# Reading an antibody interface on a helical target

The target is a DUF6455 domain-containing protein from Paracoccaceae, and the binder is an antibody Fv, a paired VH and VL. Nothing here was measured at the bench: the structures and the effects of every swap are computed predictions. Numbering runs sequentially along each chain.

Target: MTCHPPKPLGDATTHYWLVQDMARAAGVDLAAEVESGNLTTENWSNMVQRCRGCAWERDGGCSRWMAAQETDDPIDVPSLCENVETFAKLRMPAAE

Starting design: VH: QVQLQESGPELVKPGASVKISCKASGYTALLYEESWVKQSNGKSLEWIGIILTFMGIDNYNQKFKGKATLTVDQASSTAYMQLNSLTSEDSAVYYCVRRDETYGTIRYWGQGTTLTVSS VL: DIVLTQSPSSIYASLGERVTLTCKASQDIGKYLNWFQQKPGKSPKTLIYRTKRLADGVPSRFSGGGSGQDYSLTISSLEFEDIGIYYCLQSGYSPHTFGGGTRLEIK

In silico complex, binder last:
């Protein structure tokens, strides 16, 4: 009767750090975005939860891609990242 | 500029509990995460655990499950670590620490709280 | 847990000498390797983050490198103020783990 259990979500703390790493790579300061009202803590939590379910990272893909980055300049977030659209939105300049 | 100010040294008897505080001041008025490090007699540093305050999630180093409990008072910007059932092996210096997004690792260290557990 | 093995455990070196410390991880840690310096009587201080980036205020005589499982910290010309214990830390996997430290002393 028991099916194979679904694969567990990735470690919450590890993915919290990965989201922070991707934010840094994208030139996004998540804490500052929260302080300015561009991001809620609920939104930030959702980013971490999406990252925990990421198929790309299940085989270490995001971590390897991150380790290969040698520049400090902001770069485009890969489309394989579950948060690619969120980061794209946060990188946009605020309307005047 | 973040500053982490820990409570003062503690001398306690075996079997007691202690609660160490860490008040954050400076640019980071909100605590999104809380983390602590133990240093025993100048030996290896040990990461105790982390609490992710806005997610209601904690993750402890297995060695400290049941020994340490991390809590946060957002209103006072103060983090707490309680250590239970103290033994002489708990005698150490305890640091509260704060990670920096740019560093991707610890950037800010408290001054350390010396805990001495003695009969 | 990921074990970090630092070597040597102690270094005795002369002023102006080039000094290299190593940190070996029990598995690939993806360049999530950081270095801390603890001077006598003080809290640890971050020296190097993400393998090779210098923390704010750290002199350029410090450099870091490595990948995979093998990492190093180099002091190009040892100064008296560099006395202390140096720790590596991996920050890629929970739980974070520290190396046992390398004590650096001046002859």
């Amino acid at each position: 009767m028991t099916c194979h259990p679904p694969k567990p979500l990735g470690d919450a703390t590890t993915h919290y750090w990965l989201v922070q790493d991707m934010a840094r790579a994208a030139g996004v300061d998540l804490a500052a975005e929260v302080e300015s009202g561009n991001l809620t803590t609920e939104n930030w939590s959702n980013m971490v939860q999406r990252c925990r379910g990421c198929a790309w990272e299940r085989d270490g893909g995001c971590s390897r891609w991150m380790a290969a980055q040698e520049t400090d300049d902001p770069i485009d977030v890969p489309s394989l990242c579950e948060n690619v659209e969120t980061f794209a939105k946060l990188r946009m300049p605020a309307a005047e | 500029q973040v500053q982490l100010q820990e409570s003062g040294p503690e001398l306690v008897k075996p079997g007691a509990s202690v609660k160490i505080s860490c008040k954050a001041s400076g640019y980071t008025a909100l605590l999104y995460e809380e983390s602590w490090v133990k240093q025993s007699n100048g030996k290896s540093l040990e990461w105790i655990g982390i609490i992710l305050t806005f997610m209601g999630i904690d993750n402890y180093n297995q060695k400290f499950k049941g020994k340490a409990t991390l809590t946060v008072d957002q209103a006072s910007s103060t983090a707490y670590m309680q250590l239970n059932s103290l033994t002489s092996e708990d005698s150490a210096v305890y640091y509260c620490v704060r990670r920096d997004e740019t560093y991707g690792t610890i950037r800010y260290w408290g001054q350390g709280t010396t805990l001495t557990v003695s009969s | 847990d990921i074990v970090l093995t630092q070597s040597p455990s102690s270094i005795y070196a002369s002023l102006g000498e080039r000094v290299t410390l190593t940190c070996k991880a029990s598995q690939d840690i993806g360049k999530y390797l950081n270095w801390f310096q603890q001077k006598p009587g003080k809290s640890p201080k971050t020296l190097i983050y993400r393998t090779k980036r210098l923390a704010d205020g750290v002199p350029s005589r410090f450099s870091g490198g490595g990948s995979g499982q093998d990492y190093s910290l180099t002091i190009s010309s040892l100064e008296f103020e560099d006395i202390g214990i140096y720790y590596c830390l991996q920050s890629g996997y929970s739980p974070h783990t520290f190396g046992g430290g390398t004590r650096l002393e001046i002859k």

In the starting model, VH covers a helical face of the target. VH Phe54 reaches target Tyr16, Thr41, Trp44 and Ser45, VH Met55 sits on Ser45 and Val48, and VH Glu33 hydrogen-bonds to Tyr16. Target Trp17 lies between the chains, touched by VH Trp47, Ile50 and Arg99 and by VL Ser94 and His96. VL brings positive charge to the acidic edge, where Lys31, Lys52 and Arg53 pair with target Glu70 or Asp72. This design is the first parent. Each mutant is compared with the current parent and replaces it only if predicted to bind better.

## CDR-H3, CDR-H2 and the Tyr16 contact

Would you keep the VH tyrosine 103 to serine mutant or drop it?

Result: Drop it; binding is predicted to suffer. Tyr103 sits in CDR-H3 but has no steady target contact, and neither does the serine. The contacts don't explain the loss. Perhaps the large aromatic ring helps support the loop.

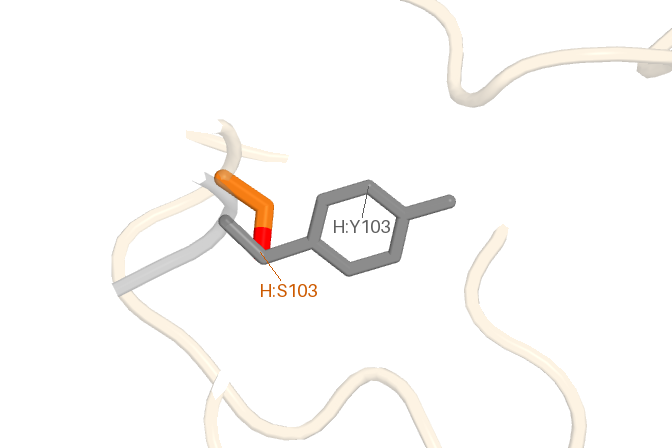
VH tyrosine 103 to serine, with the old side chain gray and the new one orange; no target residue (blue) is close enough to be drawn. The close-ups each come from a single predicted structure, whose polar contacts are dashed; some don't hold up in repeat predictions, and the text doesn't count them.

Where does the VH isoleucine 57 to asparagine mutant stand relative to the parent in binding the target?

Result: About level with the parent, by prediction. Both side chains rest against target Ala12 from CDR-H2, though VH Arg99 loses its contact with Gln20. Ala12 is small, so it probably offers little for either side chain to exploit.

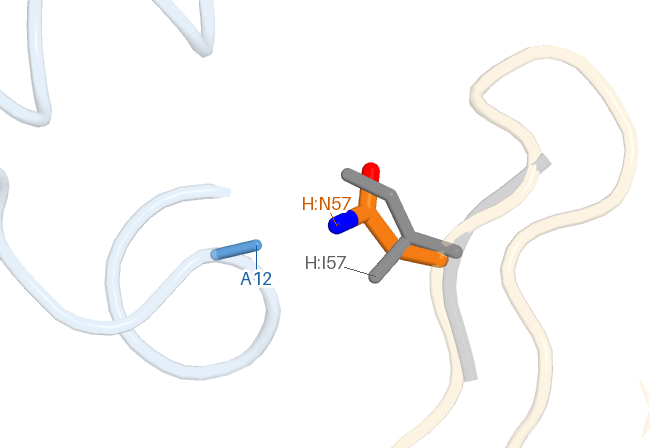
VH isoleucine 57 to asparagine, beside target Ala12.

Do three swaps together, VH glutamate 33 to tryptophan, VH asparagine 59 to methionine and VL arginine 53 to asparagine, make a weaker binder?

Result: Yes, a far weaker one, according to the model. Trp33 still touches target Tyr16 and Met59 still touches Thr13, but both original hydrogen bonds are gone. VL Asn53 loses the salt bridge to Asp72 and the hydrogen bond to the Glu70 backbone. Lost polar and charged pairing is a likely cause, though the swaps can't be separated.

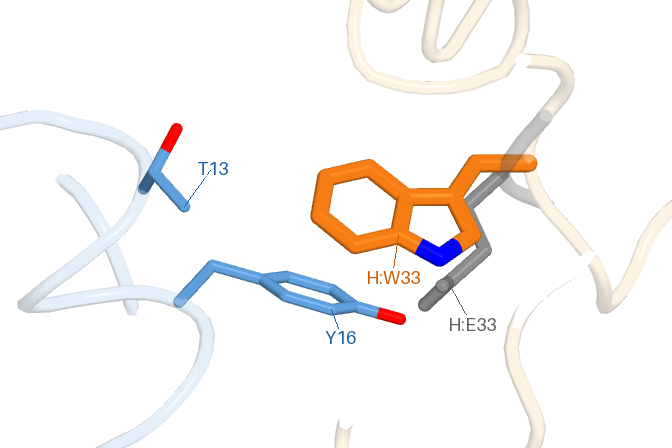
VH glutamate 33 to tryptophan, near target Thr13 and Tyr16.

## The VL loops

Do VL glycine 30 to tyrosine, arginine 53 to lysine and glycine 92 to arginine, taken together, favour or disfavour binding?

Result: They are predicted to favour it. In CDR-L1, Tyr30 now lies against target Ser63 and Arg64, where glycine made only slight contact with Ala67. In CDR-L3, Arg92 forms a salt bridge with Glu57 and a hydrogen bond to Ser63. Lys53, in CDR-L2, keeps the Asp72 salt bridge but not the Glu70 backbone bond. Opposite charges at Glu57 plausibly help, but no single swap can take the credit. All three carry forward into the new parent.

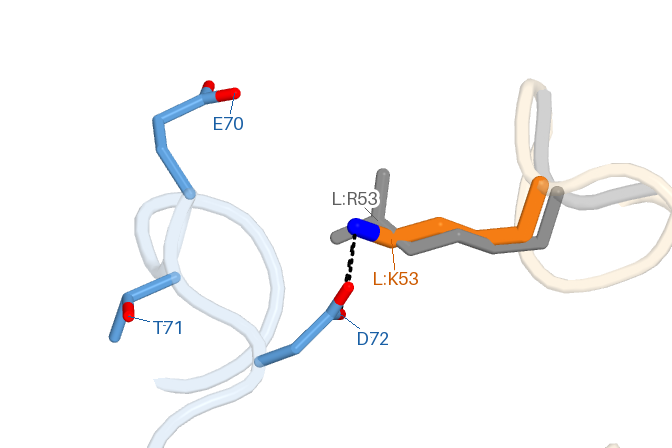
VL arginine 53 to lysine, near target Glu70, Thr71 and Asp72.

## CDR-H3 and the aromatic patch

Does the VH glutamate 101 to glycine mutant represent an improvement?

Result: No, a predicted regression. In this parent, Glu101 sits near target Asp29, a like charge, so removing it might have seemed harmless. Gly101 barely meets Trp17 and Gln20. Nearby, VH Tyr103 gains contacts with Asp21 and Arg24, while VL Ser94 leaves Trp17. These mixed changes don't settle the matter; glycine's added flexibility may carry a cost.

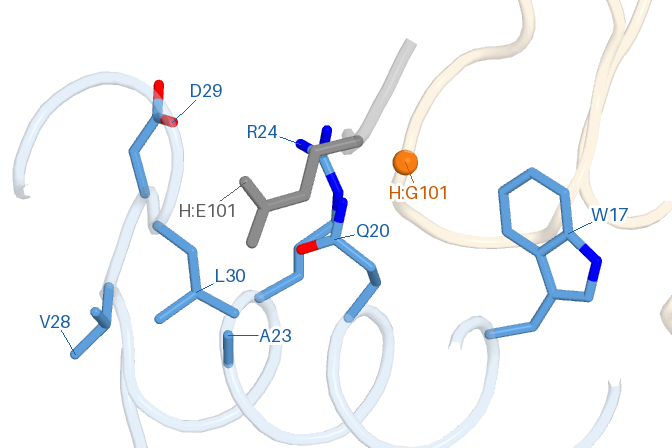
VH glutamate 101 to glycine, with target Trp17, Gln20, Arg24 and Asp29 among the residues drawn.

Would you keep or drop the mutant with VH phenylalanine 54 to leucine, VL tyrosine 32 to tryptophan and VL tyrosine 93 to arginine?

Result: Either way; predicted binding hardly shifts. Leu54 keeps all four of phenylalanine's target contacts, probably because it is also bulky and greasy. VL Trp32 trades Asp21 for Ser63, Met66 and Ala67, while VL Arg93 finds no steady partner. VH Ile57, Asn59 and Arg99 each lose a contact, so gains and losses may offset.

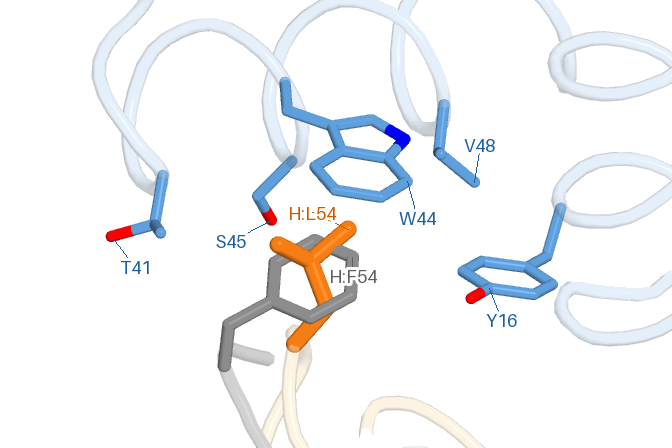
VH phenylalanine 54 to leucine, against target Tyr16, Thr41, Trp44, Ser45 and Val48.

## CDR-H1

Where does the VH leucine 30 to arginine mutant stand relative to the parent?

Result: Ahead of the parent, by prediction. Position 30 lies at the edge of CDR-H1. Leucine only grazes target Glu35; arginine grazes Glu35 and Thr41. The model also loses contacts from VH Ile50, Ile57 and Arg99, so the listed contacts don't account for the gain. Positive charge near Glu35 is a reasonable guess. Arg30 joins the earlier VL swaps in the new parent.

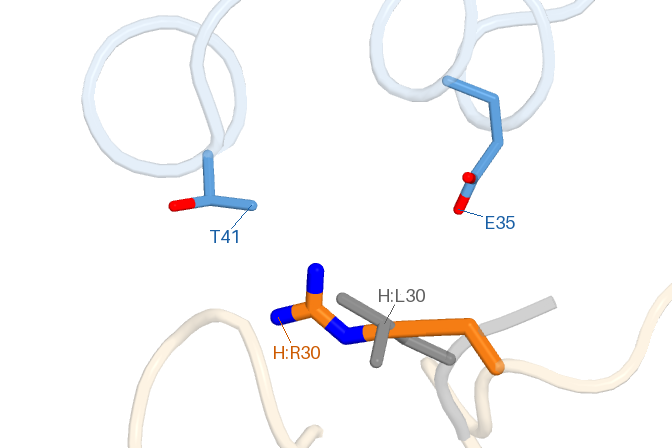
VH leucine 30 to arginine, near target Glu35 and Thr41.

Is the mutant combining VH glutamate 33 to proline, VH arginine 99 to aspartate and VL histidine 96 to alanine a weaker binder?

Result: Yes, weaker by prediction. Pro33 and Asp99 both lose hydrogen bonds to target Tyr16, and VL Ala96 no longer reaches Trp17. The binder also shifts on the target: VH Leu31 takes over contacts with Ala31, Val34 and Trp44 as Tyr32 gives them up or loses reach. Fewer polar and aromatic contacts may explain the drop, with the blame shared among the swaps.

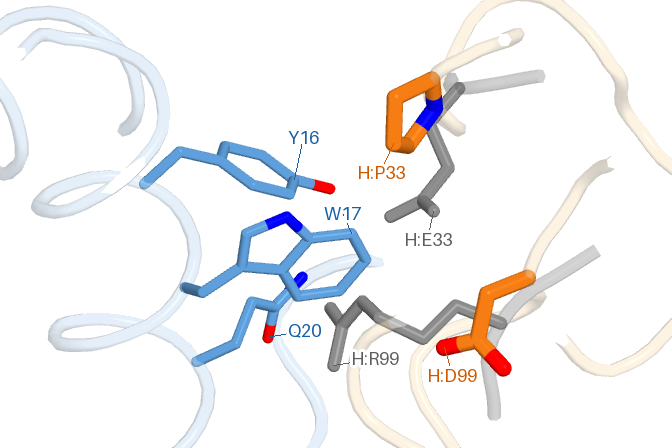
VH glutamate 33 to proline and arginine 99 to aspartate, near target Tyr16, Trp17 and Gln20.

## CDR-H2

Do VH phenylalanine 54 to serine, VH asparagine 59 to serine and VL serine 94 to leucine together favour or disfavour binding?

Result: They strongly disfavour it, the model predicts. Ser54 keeps only Trp44 of phenylalanine's four contacts, and Ser59 loses the hydrogen bond to Thr13. VL Leu94 adds Thr13 to its Trp17 contact, but VH Glu33 lets go of Tyr16. Serine is probably too small and polar to fill phenylalanine's place, though the trial doesn't isolate that swap.

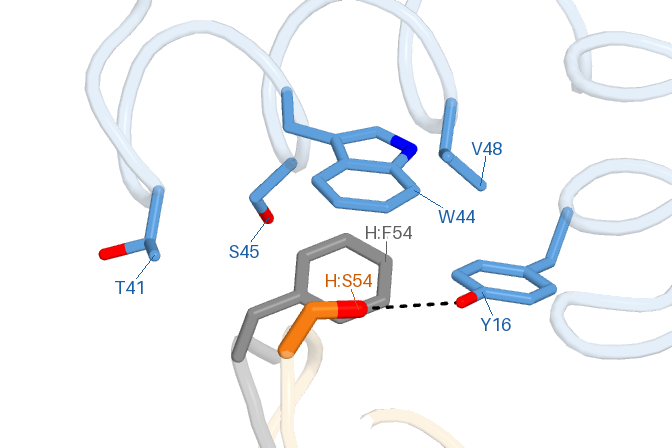
VH phenylalanine 54 to serine, near target Tyr16, Thr41, Trp44, Ser45 and Val48.

Does combining VH isoleucine 50 to histidine, leucine 52 to serine and arginine 99 to threonine improve binding?

Result: No, a large predicted regression. His50 gains a hydrogen bond to target Thr13, but Ser52 loses Tyr16, and Thr99 keeps only Trp17 of arginine's contacts. The binder shifts, and VH Tyr32 loses Val34, Glu35 and Trp44. Smaller side chains probably leave the helical face less well covered.

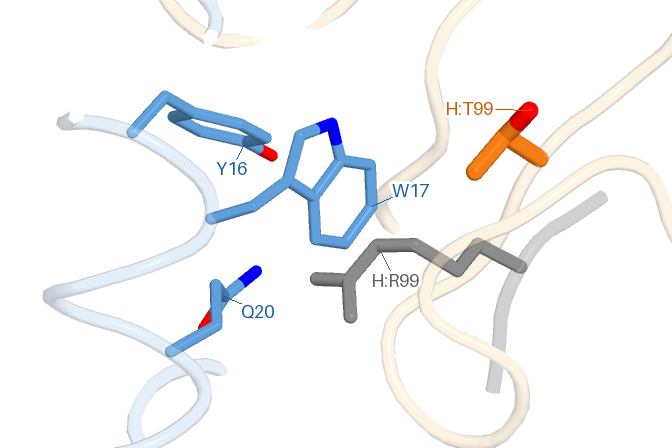
VH arginine 99 to threonine, near target Tyr16, Trp17 and Gln20.

## Where VL and CDR-H1 flank the site

Would you keep or drop the VL mutant with tyrosine 32 to valine, arginine 50 to lysine and serine 94 to arginine?

Result: Drop it; binding is predicted to suffer badly. Val32 loses target Asp21, and Lys50 loses both the salt bridge to Asp72 and the contact with Arg24. Arg94 gains a salt bridge with Asp11 but leaves Trp17. One new charge pair apparently doesn't repay the combined losses.

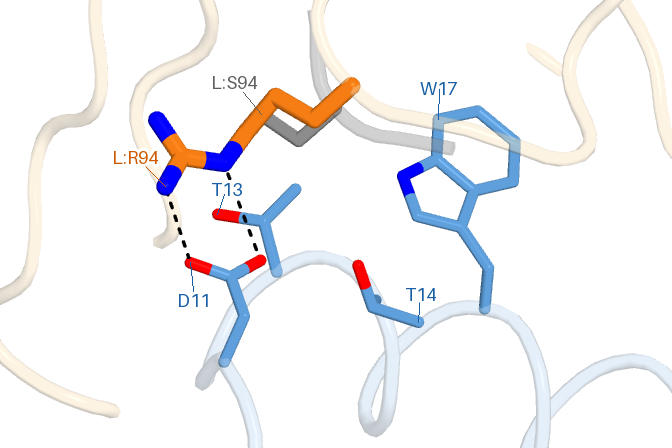
VL serine 94 to arginine, near target Asp11, Thr13, Thr14 and Trp17.

Where does the mutant with VH tyrosine 32 to isoleucine, VL tyrosine 32 to asparagine and VL tyrosine 93 to histidine stand against the parent?

Result: Roughly level, by prediction. VH Ile32 keeps target Trp44 but loses Ala31, Val34 and Glu35. VL Asn32 only grazes Asp21, and VL His93 makes the same slight contacts as tyrosine. A new salt bridge from VH Arg99 to Asp21 may compensate.

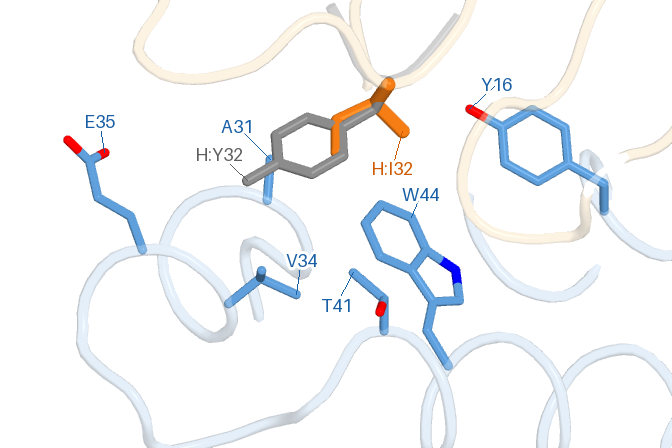
VH tyrosine 32 to isoleucine, with target Ala31, Val34, Glu35 and Trp44 among the residues drawn.

Do VH glutamate 33 to glutamine, VL arginine 50 to proline and VL arginine 92 to tyrosine together make a weaker binder?

Result: Yes, weaker by prediction. Gln33 and Pro50 have no steady target contact. Tyr92 keeps hydrogen bonds to Glu57 and Ser63 but, being uncharged, loses the salt bridge. The binder shifts, and VH Arg30 now pairs with Glu35. Losing several charged contacts together may outweigh that gain.

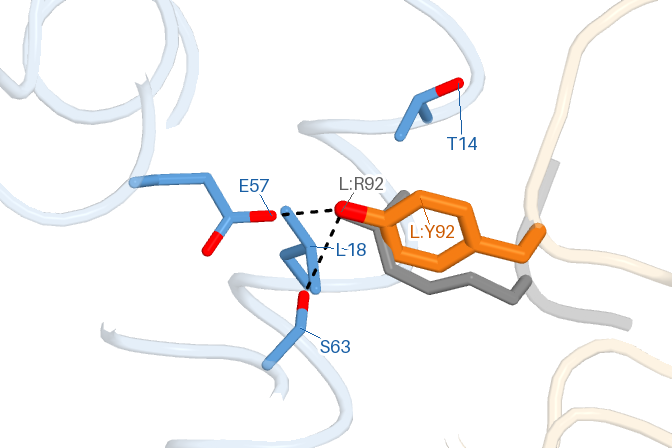
VL arginine 92 to tyrosine, near target Thr14, Leu18, Glu57 and Ser63.

Does VL arginine 92 to histidine, on its own, favour or disfavour binding?

Result: It does neither to any clear degree, by prediction. His92 keeps the hydrogen bond to target Ser63 but gives up Leu18 and the Glu57 salt bridge. VL Lys31 gains a hydrogen bond to the Ala67 backbone, which may offset part of the loss. The Glu57 pairing therefore looks useful rather than essential.

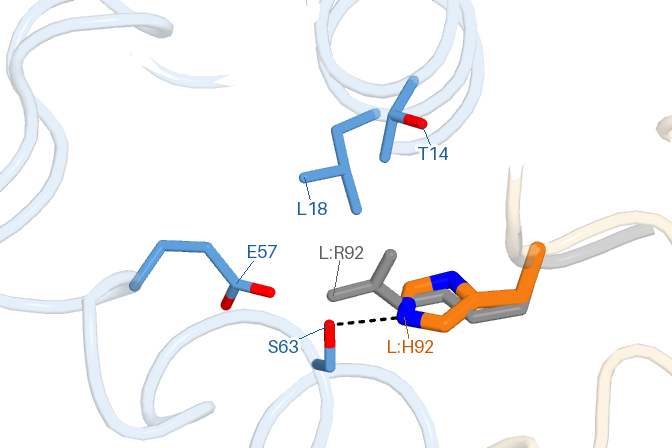
VL arginine 92 to histidine, near target Thr14, Leu18, Glu57 and Ser63.

## CDR-H1 and CDR-H2 on the helices

Is the VH glutamate 33 to proline mutant, now tested alone, an improvement?

Result: No, a predicted regression. Pro33 touches target Tyr16 and Trp17 but cannot replace glutamate's side-chain hydrogen bond to Tyr16. VH Tyr32 also loses Val34, Glu35 and Trp44, while Leu31 and Ile50 gain contacts. Losing polar pairing at Tyr16 is the likeliest reason.

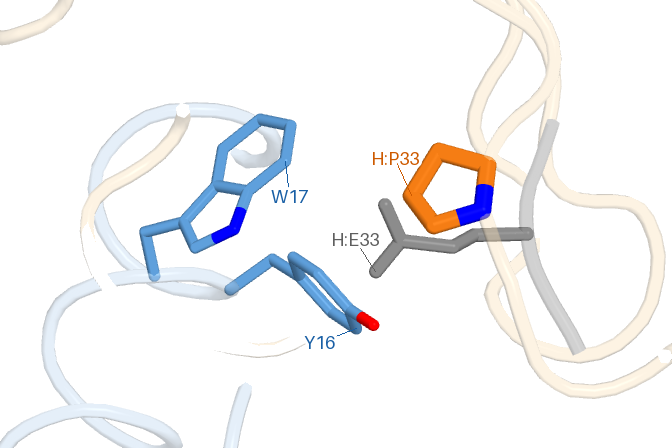
VH glutamate 33 to proline, near target Tyr16 and Trp17.

Would you keep the VH methionine 55 to valine mutant or drop it?

Result: Drop it; binding is predicted to weaken. Met55 spans target Ser45 and Val48, while the shorter valine reaches only Ser45. VH Ile57 regains Ala12, but that seems not to make up for the lost greasy contact.

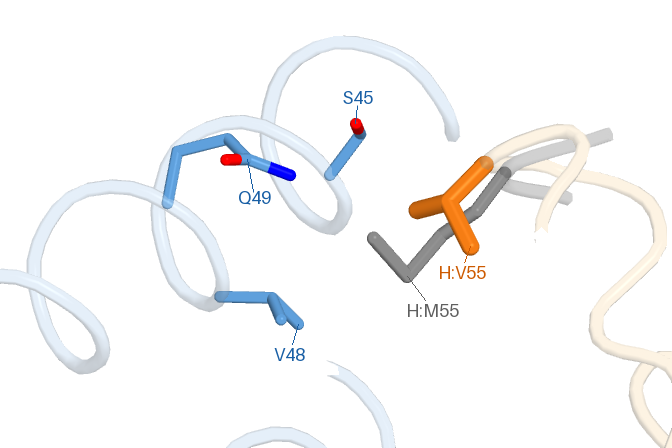
VH methionine 55 to valine, near target Ser45, Val48 and Gln49.

## CDR-H3 between Trp17 and Asp29

Where does the mutant with VH arginine 99 to tryptophan, VH glutamate 101 to tryptophan and VL serine 94 to threonine stand against the parent?

Result: About level, by prediction. Trp99 keeps target Trp17 but loses Tyr16 and Gln20. Trp101 covers Arg24, Val28 and Asp29, and VL Thr94 swaps Trp17 for a hydrogen bond to Thr14. Broad aromatic contact may stand in for the lost polar bonds.

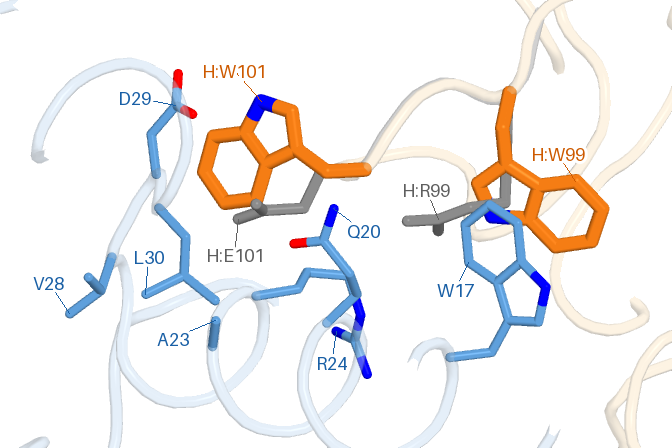
VH arginine 99 and glutamate 101, both to tryptophan, with target Trp17, Gln20, Arg24, Val28 and Asp29 among the residues drawn.

Do VH glutamate 33 to tryptophan, methionine 55 to tryptophan and glutamate 101 to glutamine together make a weaker binder?

Result: Yes, weaker by prediction, despite many new contacts. Trp33 touches four target residues, Trp55 reaches Tyr16 and Trp44, and Gln101 bonds to the Val28 and Leu30 backbones. Yet glutamate's bond to Tyr16 is lost, and VL Ser94 leaves Trp17. Extra bulk may not substitute for well-placed polar contacts, but the swaps remain entangled.

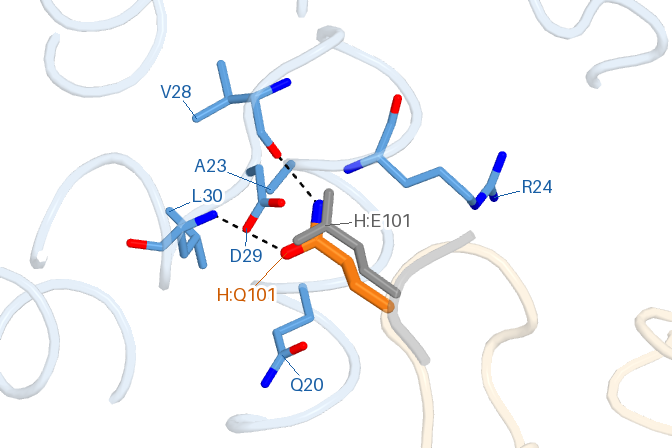
VH glutamate 101 to glutamine, with target Gln20, Arg24, Val28, Asp29 and Leu30 among the residues drawn.

## What this target wants from a binder

The best design overall is the parent with VH Arg30 and VL Tyr30, Lys53 and Arg92. It is predicted to bind far better than the starting design.

Final design: VH: QVQLQESGPELVKPGASVKISCKASGYTARLYEESWVKQSNGKSLEWIGIILTFMGIDNYNQKFKGKATLTVDQASSTAYMQLNSLTSEDSAVYYCVRRDETYGTIRYWGQGTTLTVSS VL: DIVLTQSPSSIYASLGERVTLTCKASQDIYKYLNWFQQKPGKSPKTLIYRTKKLADGVPSRFSGGGSGQDYSLTISSLEFEDIGIYYCLQSRYSPHTFGGGTRLEIK

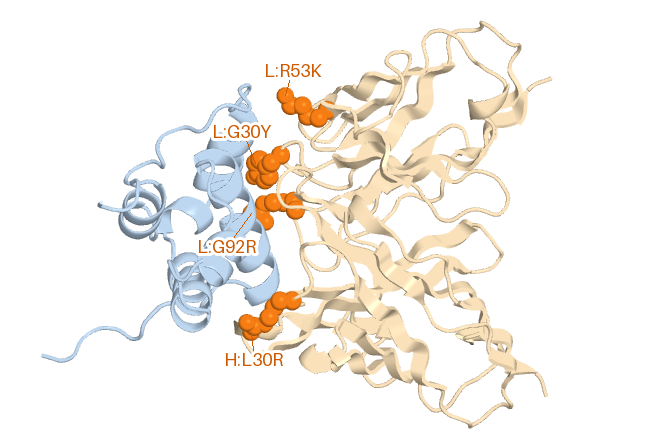
The whole final complex, with the target pale blue, the binder pale orange and the changed side chains as orange spheres.

The predictions favor keeping glutamate at VH 33, where it hydrogen-bonds to target Tyr16: proline fails alone, and mutants carrying tryptophan or glutamine there also fall behind. They favor a long, greasy side chain at VH 55 to span Ser45 and Val48, since valine alone is worse. At VH 54, a bulky greasy residue looks suitable; leucine appears in a level mutant, serine in a much weaker one.

On the VL side, positive charge suits the acidic edge. Lysine or arginine at 53 can pair with Asp72, and arginine at 50 appears worth keeping, though its replacements were only tested in combinations. Arginine at 92 can pair with Glu57, but histidine does about as well. At VH 30, arginine near Glu35 is favored, for reasons the contacts leave open.

CDR-H3 calls for caution. Glycine at VH 101 and serine at VH 103 both weaken predicted binding, while tryptophan at 99 and 101 together is tolerated in one combination. The predictions advise against trimming side chains over Tyr16 and Trp17, or trading established polar contacts for bulk alone.